User: The target is the Spo0E like sporulation regulatory protein from Sporanaerobacter acetigenes.

Target sequence: MEIKYRKEVGILRRKGELINLIEEIEEVKYRLYDLINKNEYNLSAPEVIELSRYLDELIRDYYKFKLKNIDI

Starting minibinder sequence: MIEAKIIKNGNNVELEARDTETGKVIRINVRIDGSSGPIEFSENDLRIEYSSAEDAKEVLNVKIGLLPEKFREKFLELAEEVVELIKSQ

A model of the two together, with the target as the first chain:
Amino acid sequence: MEIKYRKEVGILRRKGELINLIEEIEEVKYRLYDLINKNEYNLSAPEVIELSRYLDELIRDYYKFKLKNIDI
Amino acid sequence: MIEAKIIKNGNNVELEARDTETGKVIRINVRIDGSSGPIEFSENDLRIEYSSAEDAKEVLNVKIGLLPEKFREKFLELAEEVVELIKSQ
């Protein structure tokens, strides 16, 4: 029972983490789009580079998470 | 008019597009072996990091959607070629 309970809580937590990750990806996409426009498409701006790399990390985490959580 | 090309230097592939009317150049850099190294800055370079061909495709599509609209079609065409290169590794 304890193992099944922990598994069910883990599944719910992972589903919540996936939803949060999807939402964070969308938020960062919007922020990056706005940031690039404000910098007049200067993609070398440090803030653009940093946010762009963060977005890539989120997308990689999404695919890693999705592959591990077949039940979701 | 947008002129675009792929430049391959070993495992580093550069998608380059130039707006012939303004002279603006935008570059996306991809390492087709999935590795990442220190960030090397060239003007208007985007880099992508990925773990598989599937997330590489998504990262490229997302990044291209952030560019000026006139650049998007050409970069999307090149991105399809790059994803195939990644798959063939």

Reply: Every structure and binding effect described here is a computed prediction, not a measurement.

User: The first candidate is E54F, in the binder's first helix, where the glutamate rests against target Y63. How does it fare?

Reply: It performs about as well as the starting sequence in silico and is not kept. Its binding pose is uncertain, so there is no telling whether the two rings would meet.

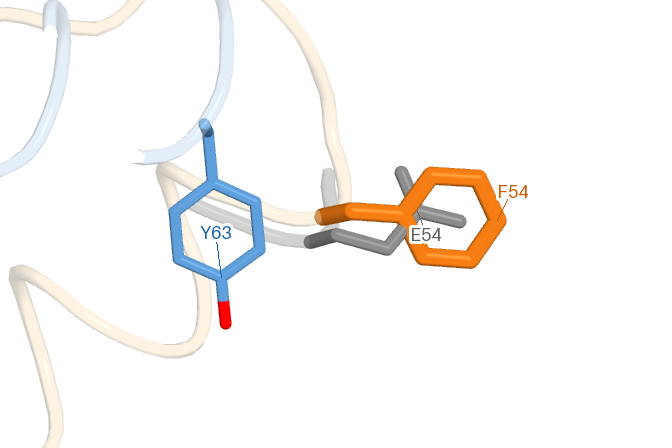
E54F beside target Y63, with the old side chain in gray, the new one in orange and target residues in blue. Throughout, dashed lines are the polar contacts of just the one model drawn; some don't hold up in repeat predictions, and the text doesn't count them.

User: Binder N44, in a loop, hydrogen bonds through its backbone to target S44. What does N44L do?

Reply: It underperforms the parent sequence, meaning the best design so far, and is dropped. No reliable pose emerges. The loop may prefer a small polar residue, but that is an inference.

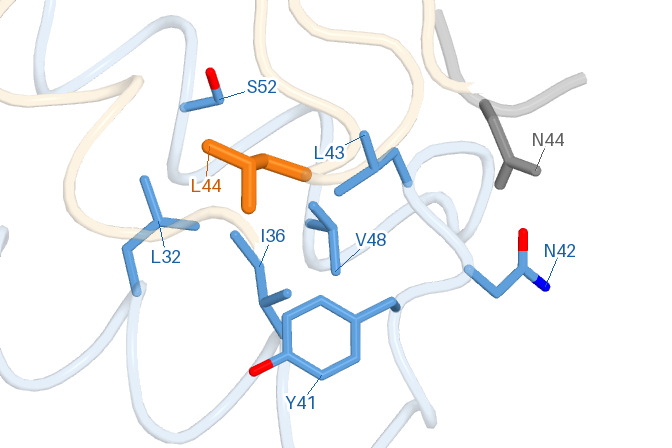
N44L laid onto the earlier design's pose, near target residues including I36, Y41, N42 and L43.

User: What about D55E, lengthening a first-helix aspartate that touches target Y63?

Reply: The result is level in silico, and the parent sequence stays. The glutamate reaches target R60 as well as Y63, while binder E49 loses its salt bridge to target R53. The gain and loss may cancel.

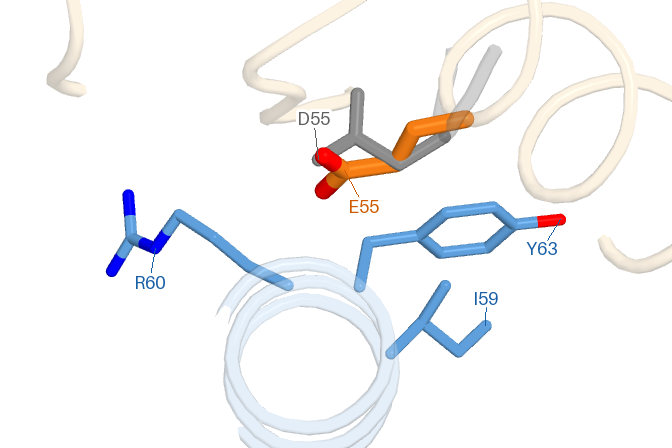
D55E with target I59, R60 and Y63.

User: Binder loop residue S42 makes a backbone hydrogen bond to target S44. How does S42L compare?

Reply: It roughly matches the parent sequence and is not adopted. The candidate cannot be placed on the target with confidence, leaving the fate of that bond unknown.

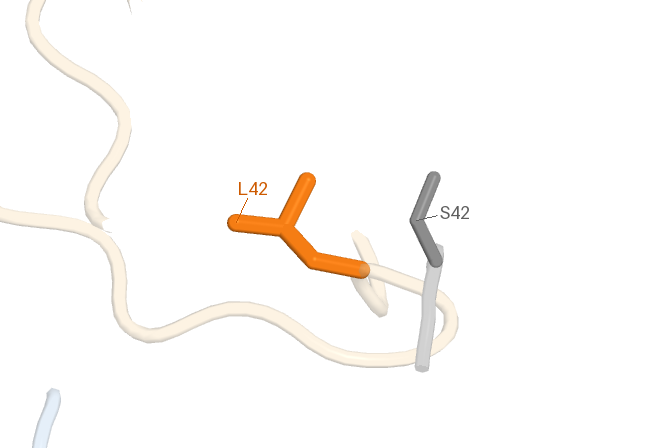
S42L laid onto the earlier design's pose, with no target residue close enough to be drawn.

User: Binder E49, in a loop, forms salt bridges with target R53 and R60 and a backbone hydrogen bond to D56. What happens with E49D?

Reply: Performance in silico is essentially unchanged, so E49 stays. Aspartate keeps the R53 bridge and the backbone bond, but loses R60 and puts its negative charge near that of target D56. The exact arrangement of these charges seems to matter little.

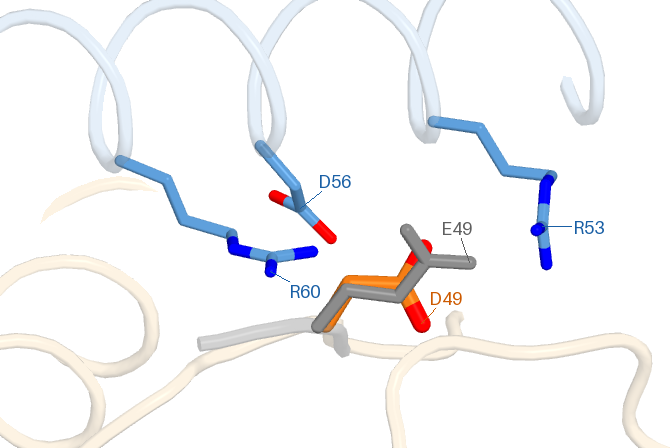
E49D with target R53, D56 and R60.

User: And F41I, at a binder loop position whose ring lies against target I49?

Reply: It neither outperforms nor underperforms the parent sequence, which is retained. The modelled pose is too uncertain to show whether isoleucine takes over the hydrophobic contact.

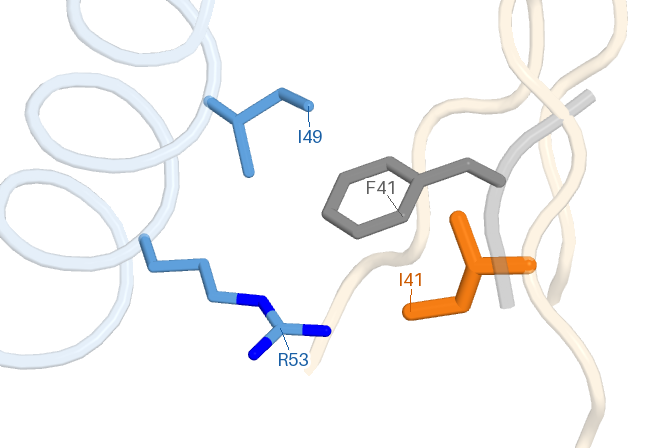
F41I with target I49 and R53.

User: R72Y changes a residue in the binder's second helix that has no consistent target contact. What is predicted?

Reply: A tie in silico, so the substitution is left behind. Tyrosine finds no lasting partner either, as expected for a position outside the interface.

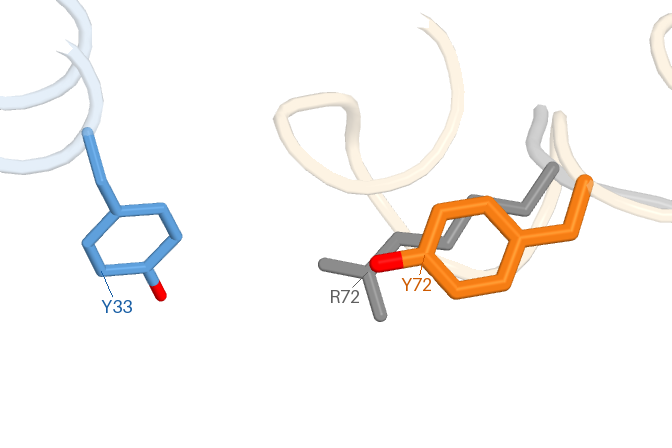
R72Y with target Y33.

User: Binder K63, in the first helix, touches and hydrogen bonds to target S52 and forms a salt bridge with D56. How does K63Y do?

Reply: This candidate underperforms in silico and is discarded. It has no dependable pose, but a neutral ring cannot form the salt bridge and may fit poorly where a slender lysine sits.

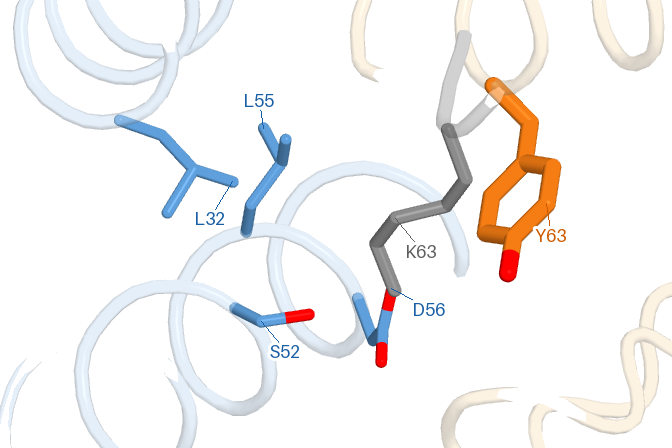
K63Y with target L32, S52, L55 and D56.

User: What does P68W do to the binder loop where proline leans on target Y41?

Reply: The parent sequence outperforms it, so proline stays. The new contacts are uncertain. Tryptophan may be too bulky here, or the loop may rely on proline's rigidity.

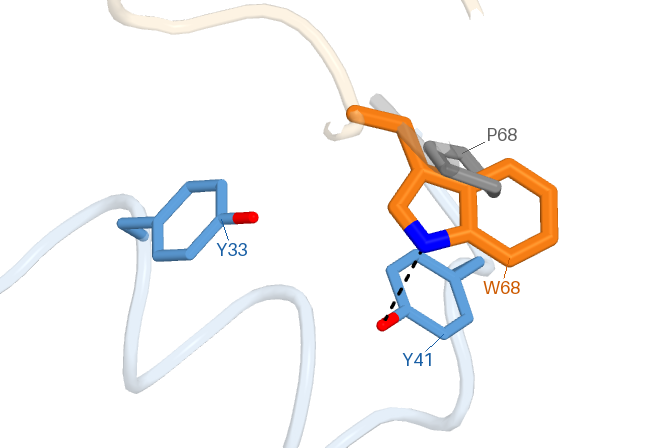
P68W with target Y33 and Y41.

User: Binder I48, on the fourth strand, only grazes target D56. What about I48Q?

Reply: It underperforms in silico and is set aside. With no trustworthy pose, contacts do not explain the result. Isoleucine suits strands and hydrophobic cores, so it may be supporting the binder's own fold.

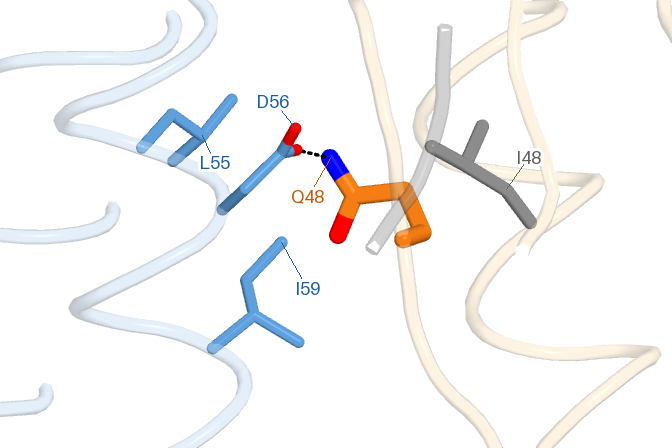
I48Q with target L55, D56 and I59.

User: E49Y replaces the binder loop glutamate that pairs with target R53 and R60. How does that compare?

Reply: It outperforms in silico and becomes the parent sequence. Tyrosine lies against target R53, D56 and R60 and keeps the backbone bond to D56. Arginines offer broad surfaces as well as charge, and a ring may use those surfaces better than either glutamate or aspartate.

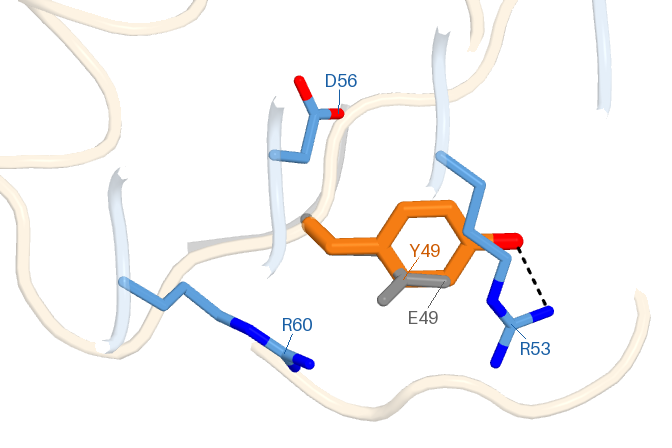
E49Y with target R53, D56 and R60.

User: On that background, what does D45L do? The aspartate, on the binder's fourth strand, just brushes target S44.

Reply: The candidate outperforms the parent sequence, so D45L is carried forward with E49Y. Leucine itself only skims target L43 and S44. However, neighbouring binder N44 gains a hydrogen bond to the backbone of target Y41 and close contact with L43. The benefit may be indirect, through better seating of that loop.

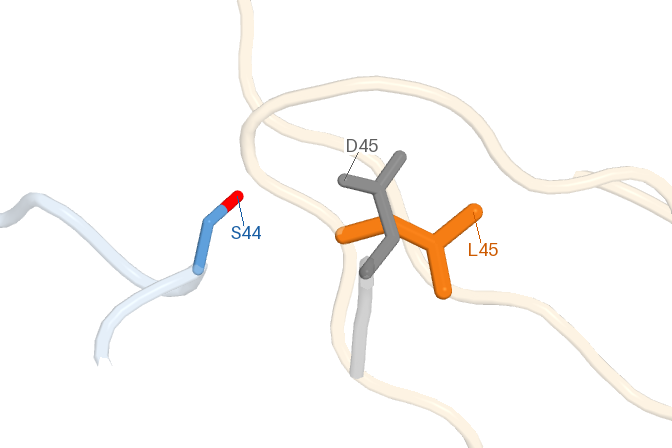
D45L with target S44.

User: E54V puts valine in place of the binder's first-helix glutamate that touches target Y63. What is the outcome?

Reply: It underperforms by a wide margin in silico, and E54 stays. No convincing pose is found, so the cause is unclear, especially as phenylalanine makes little difference in the starting sequence.

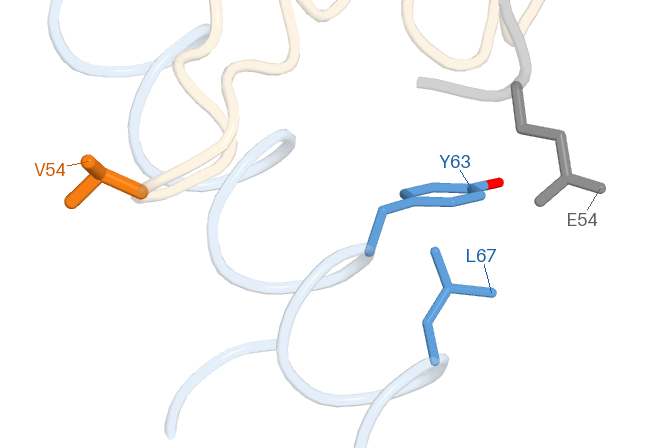
E54V laid onto the earlier design's pose, with target Y63 and L67.

User: Binder N44 now hydrogen bonds to the backbones of target Y41 and L43, nestles against L43, and bonds through its own backbone to S44. What about N44D?

Reply: It underperforms heavily and is rejected. Aspartate makes only faint contact with target Y41 and L43. Binder K24 also loses its packing against Y41, although binder Y49 gains a hydrogen bond to target R53. Asparagine's amide can donate hydrogen bonds to backbone carbonyls and aspartate's carboxylate cannot, which probably accounts for the loss.

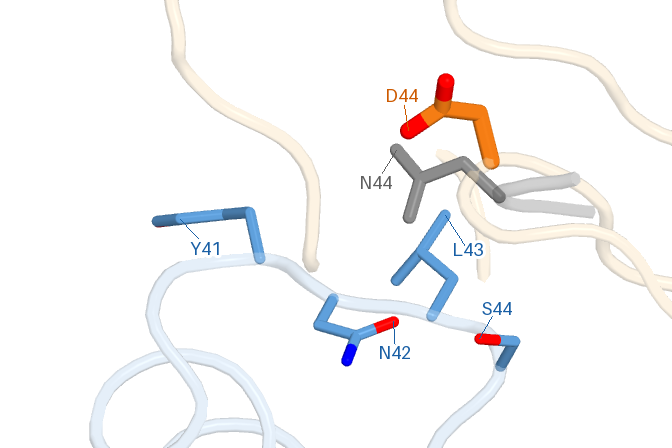
N44D with target Y41, N42, L43 and S44.

User: And N44P, replacing that same asparagine against the target's Y41 to S44 loop?

Reply: The parent sequence far outperforms it in silico and is kept. Proline scarcely reaches target L43 and S44. It has no hydrogen bond donor in either side chain or backbone, and its ring may also distort the binder's loop.

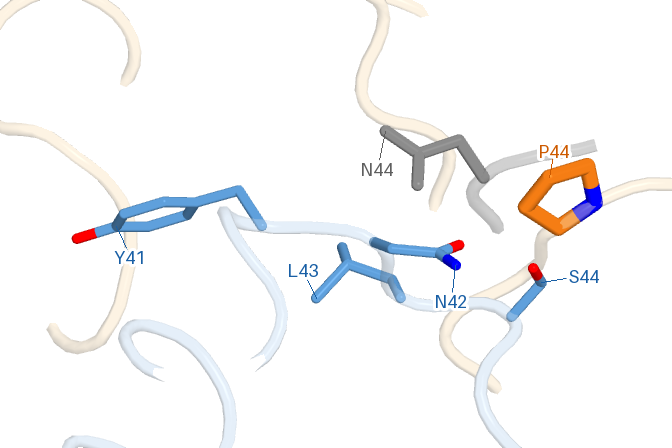
N44P with target Y41, N42, L43 and S44.

User: How does N44L fare in the current parent sequence, where the asparagine bonds to target Y41, L43 and S44?

Reply: Here it underperforms severely and is not retained. Leucine keeps the backbone bond to target S44, and binder E43 gains one to the same residue. The bonds to Y41 and L43 disappear, though, as does the contact of binder S51 with target R60. All the replacements at this position lack the side-chain amide, suggesting that it is the essential feature.

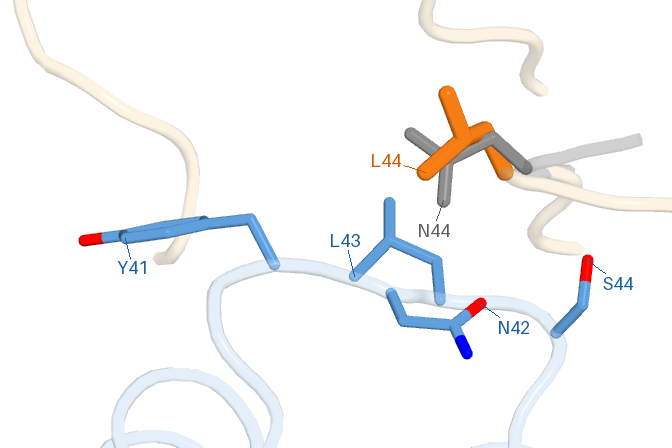
N44L with target Y41, N42, L43 and S44.

User: Binder K63 sits against target S52, hydrogen bonds to its side chain and backbone, and pairs with D56. What does K63R do?

Reply: In silico it greatly underperforms, so lysine remains. The pose is unresolved, but positive charge alone is apparently not enough. Together with K63Y, this suggests a site that suits lysine's compact ammonium tip better than a broad, flat group.

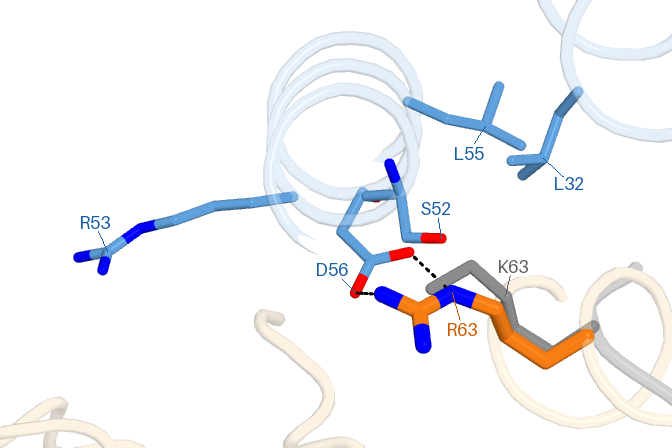
K63R with target L32, S52, R53, L55 and D56.

User: What about E54M, at the binder helix glutamate that rests on target Y63?

Reply: This candidate underperforms sharply and is dropped. It gives no reliable pose to interpret. Methionine is comfortable in helices, so valine's poor helix propensity cannot explain both losses. Removing the charge might matter in this parent sequence, but the level result for E54F leaves that in doubt.

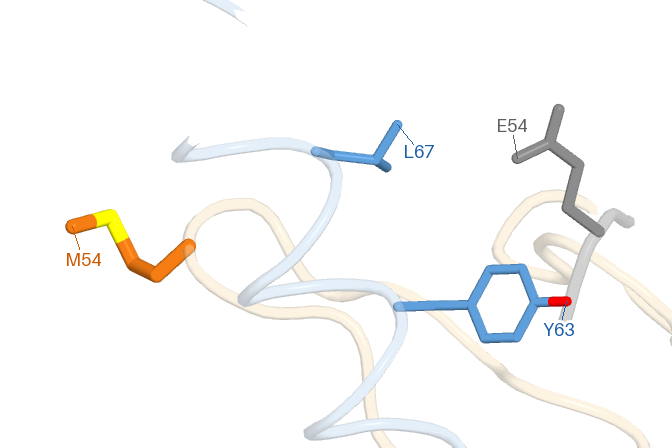
E54M laid onto the earlier design's pose, with target Y63 and L67.

User: Binder L46, on the fourth strand, contacts target L43. How does L46F compare?

Reply: It outperforms the parent sequence in silico and is kept. Phenylalanine retains the contact with target L43 and also reaches I36 and S52. The larger ring probably fills a mostly hydrophobic hollow between the target's helices more completely than leucine does.

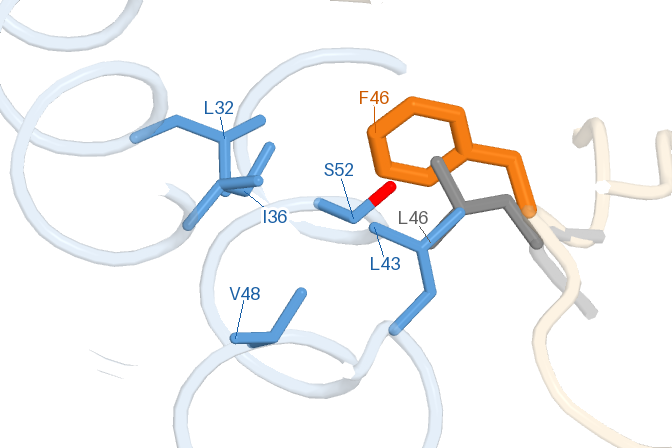
L46F with target L32, I36, L43, V48 and S52.

User: Which candidate is best overall?

Reply: The one combining E49Y, D45L and L46F. It far outperforms the starting sequence in silico, and its interface is predicted with moderate confidence.

Its sequence is: MIEAKIIKNGNNVELEARDTETGKVIRINVRIDGSSGPIEFSENLFRIYYSSAEDAKEVLNVKIGLLPEKFREKFLELAEEVVELIKSQ

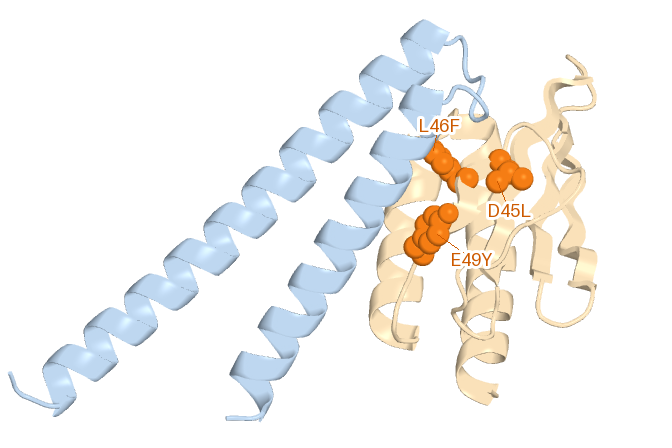
The whole final complex, with the target pale blue, the binder pale orange and the side chains that differ from the start as orange spheres.

User: What does this target want from a binder?

Reply: The predictions favor aromatic side chains at binder positions 46 and 49: phenylalanine against target I36, L43 and S52, and tyrosine against R53, with its backbone bonded to D56. They also favor leucine over aspartate at binder position 45, apparently for its effect on the adjacent loop.

The binder's polar anchors appear to need an exact fit. Asparagine at 44 bonds to the target's backbone at Y41 and L43, while lysine at 63 engages target S52 and D56. Around them, binder E58, V59 and V62 cover target I59, binder L66 meets target L32 and Y33, and binder K24 and P68 contact target Y41. Of these surrounding residues, only P68 is tested by a substitution.

The predictions argue against replacing binder N44 or K63, even with close relatives such as aspartate and arginine, and against tryptophan at 68 or glutamine at 48. They also favor keeping glutamate at 54, beside target Y63, over valine or methionine, although the reason remains unclear.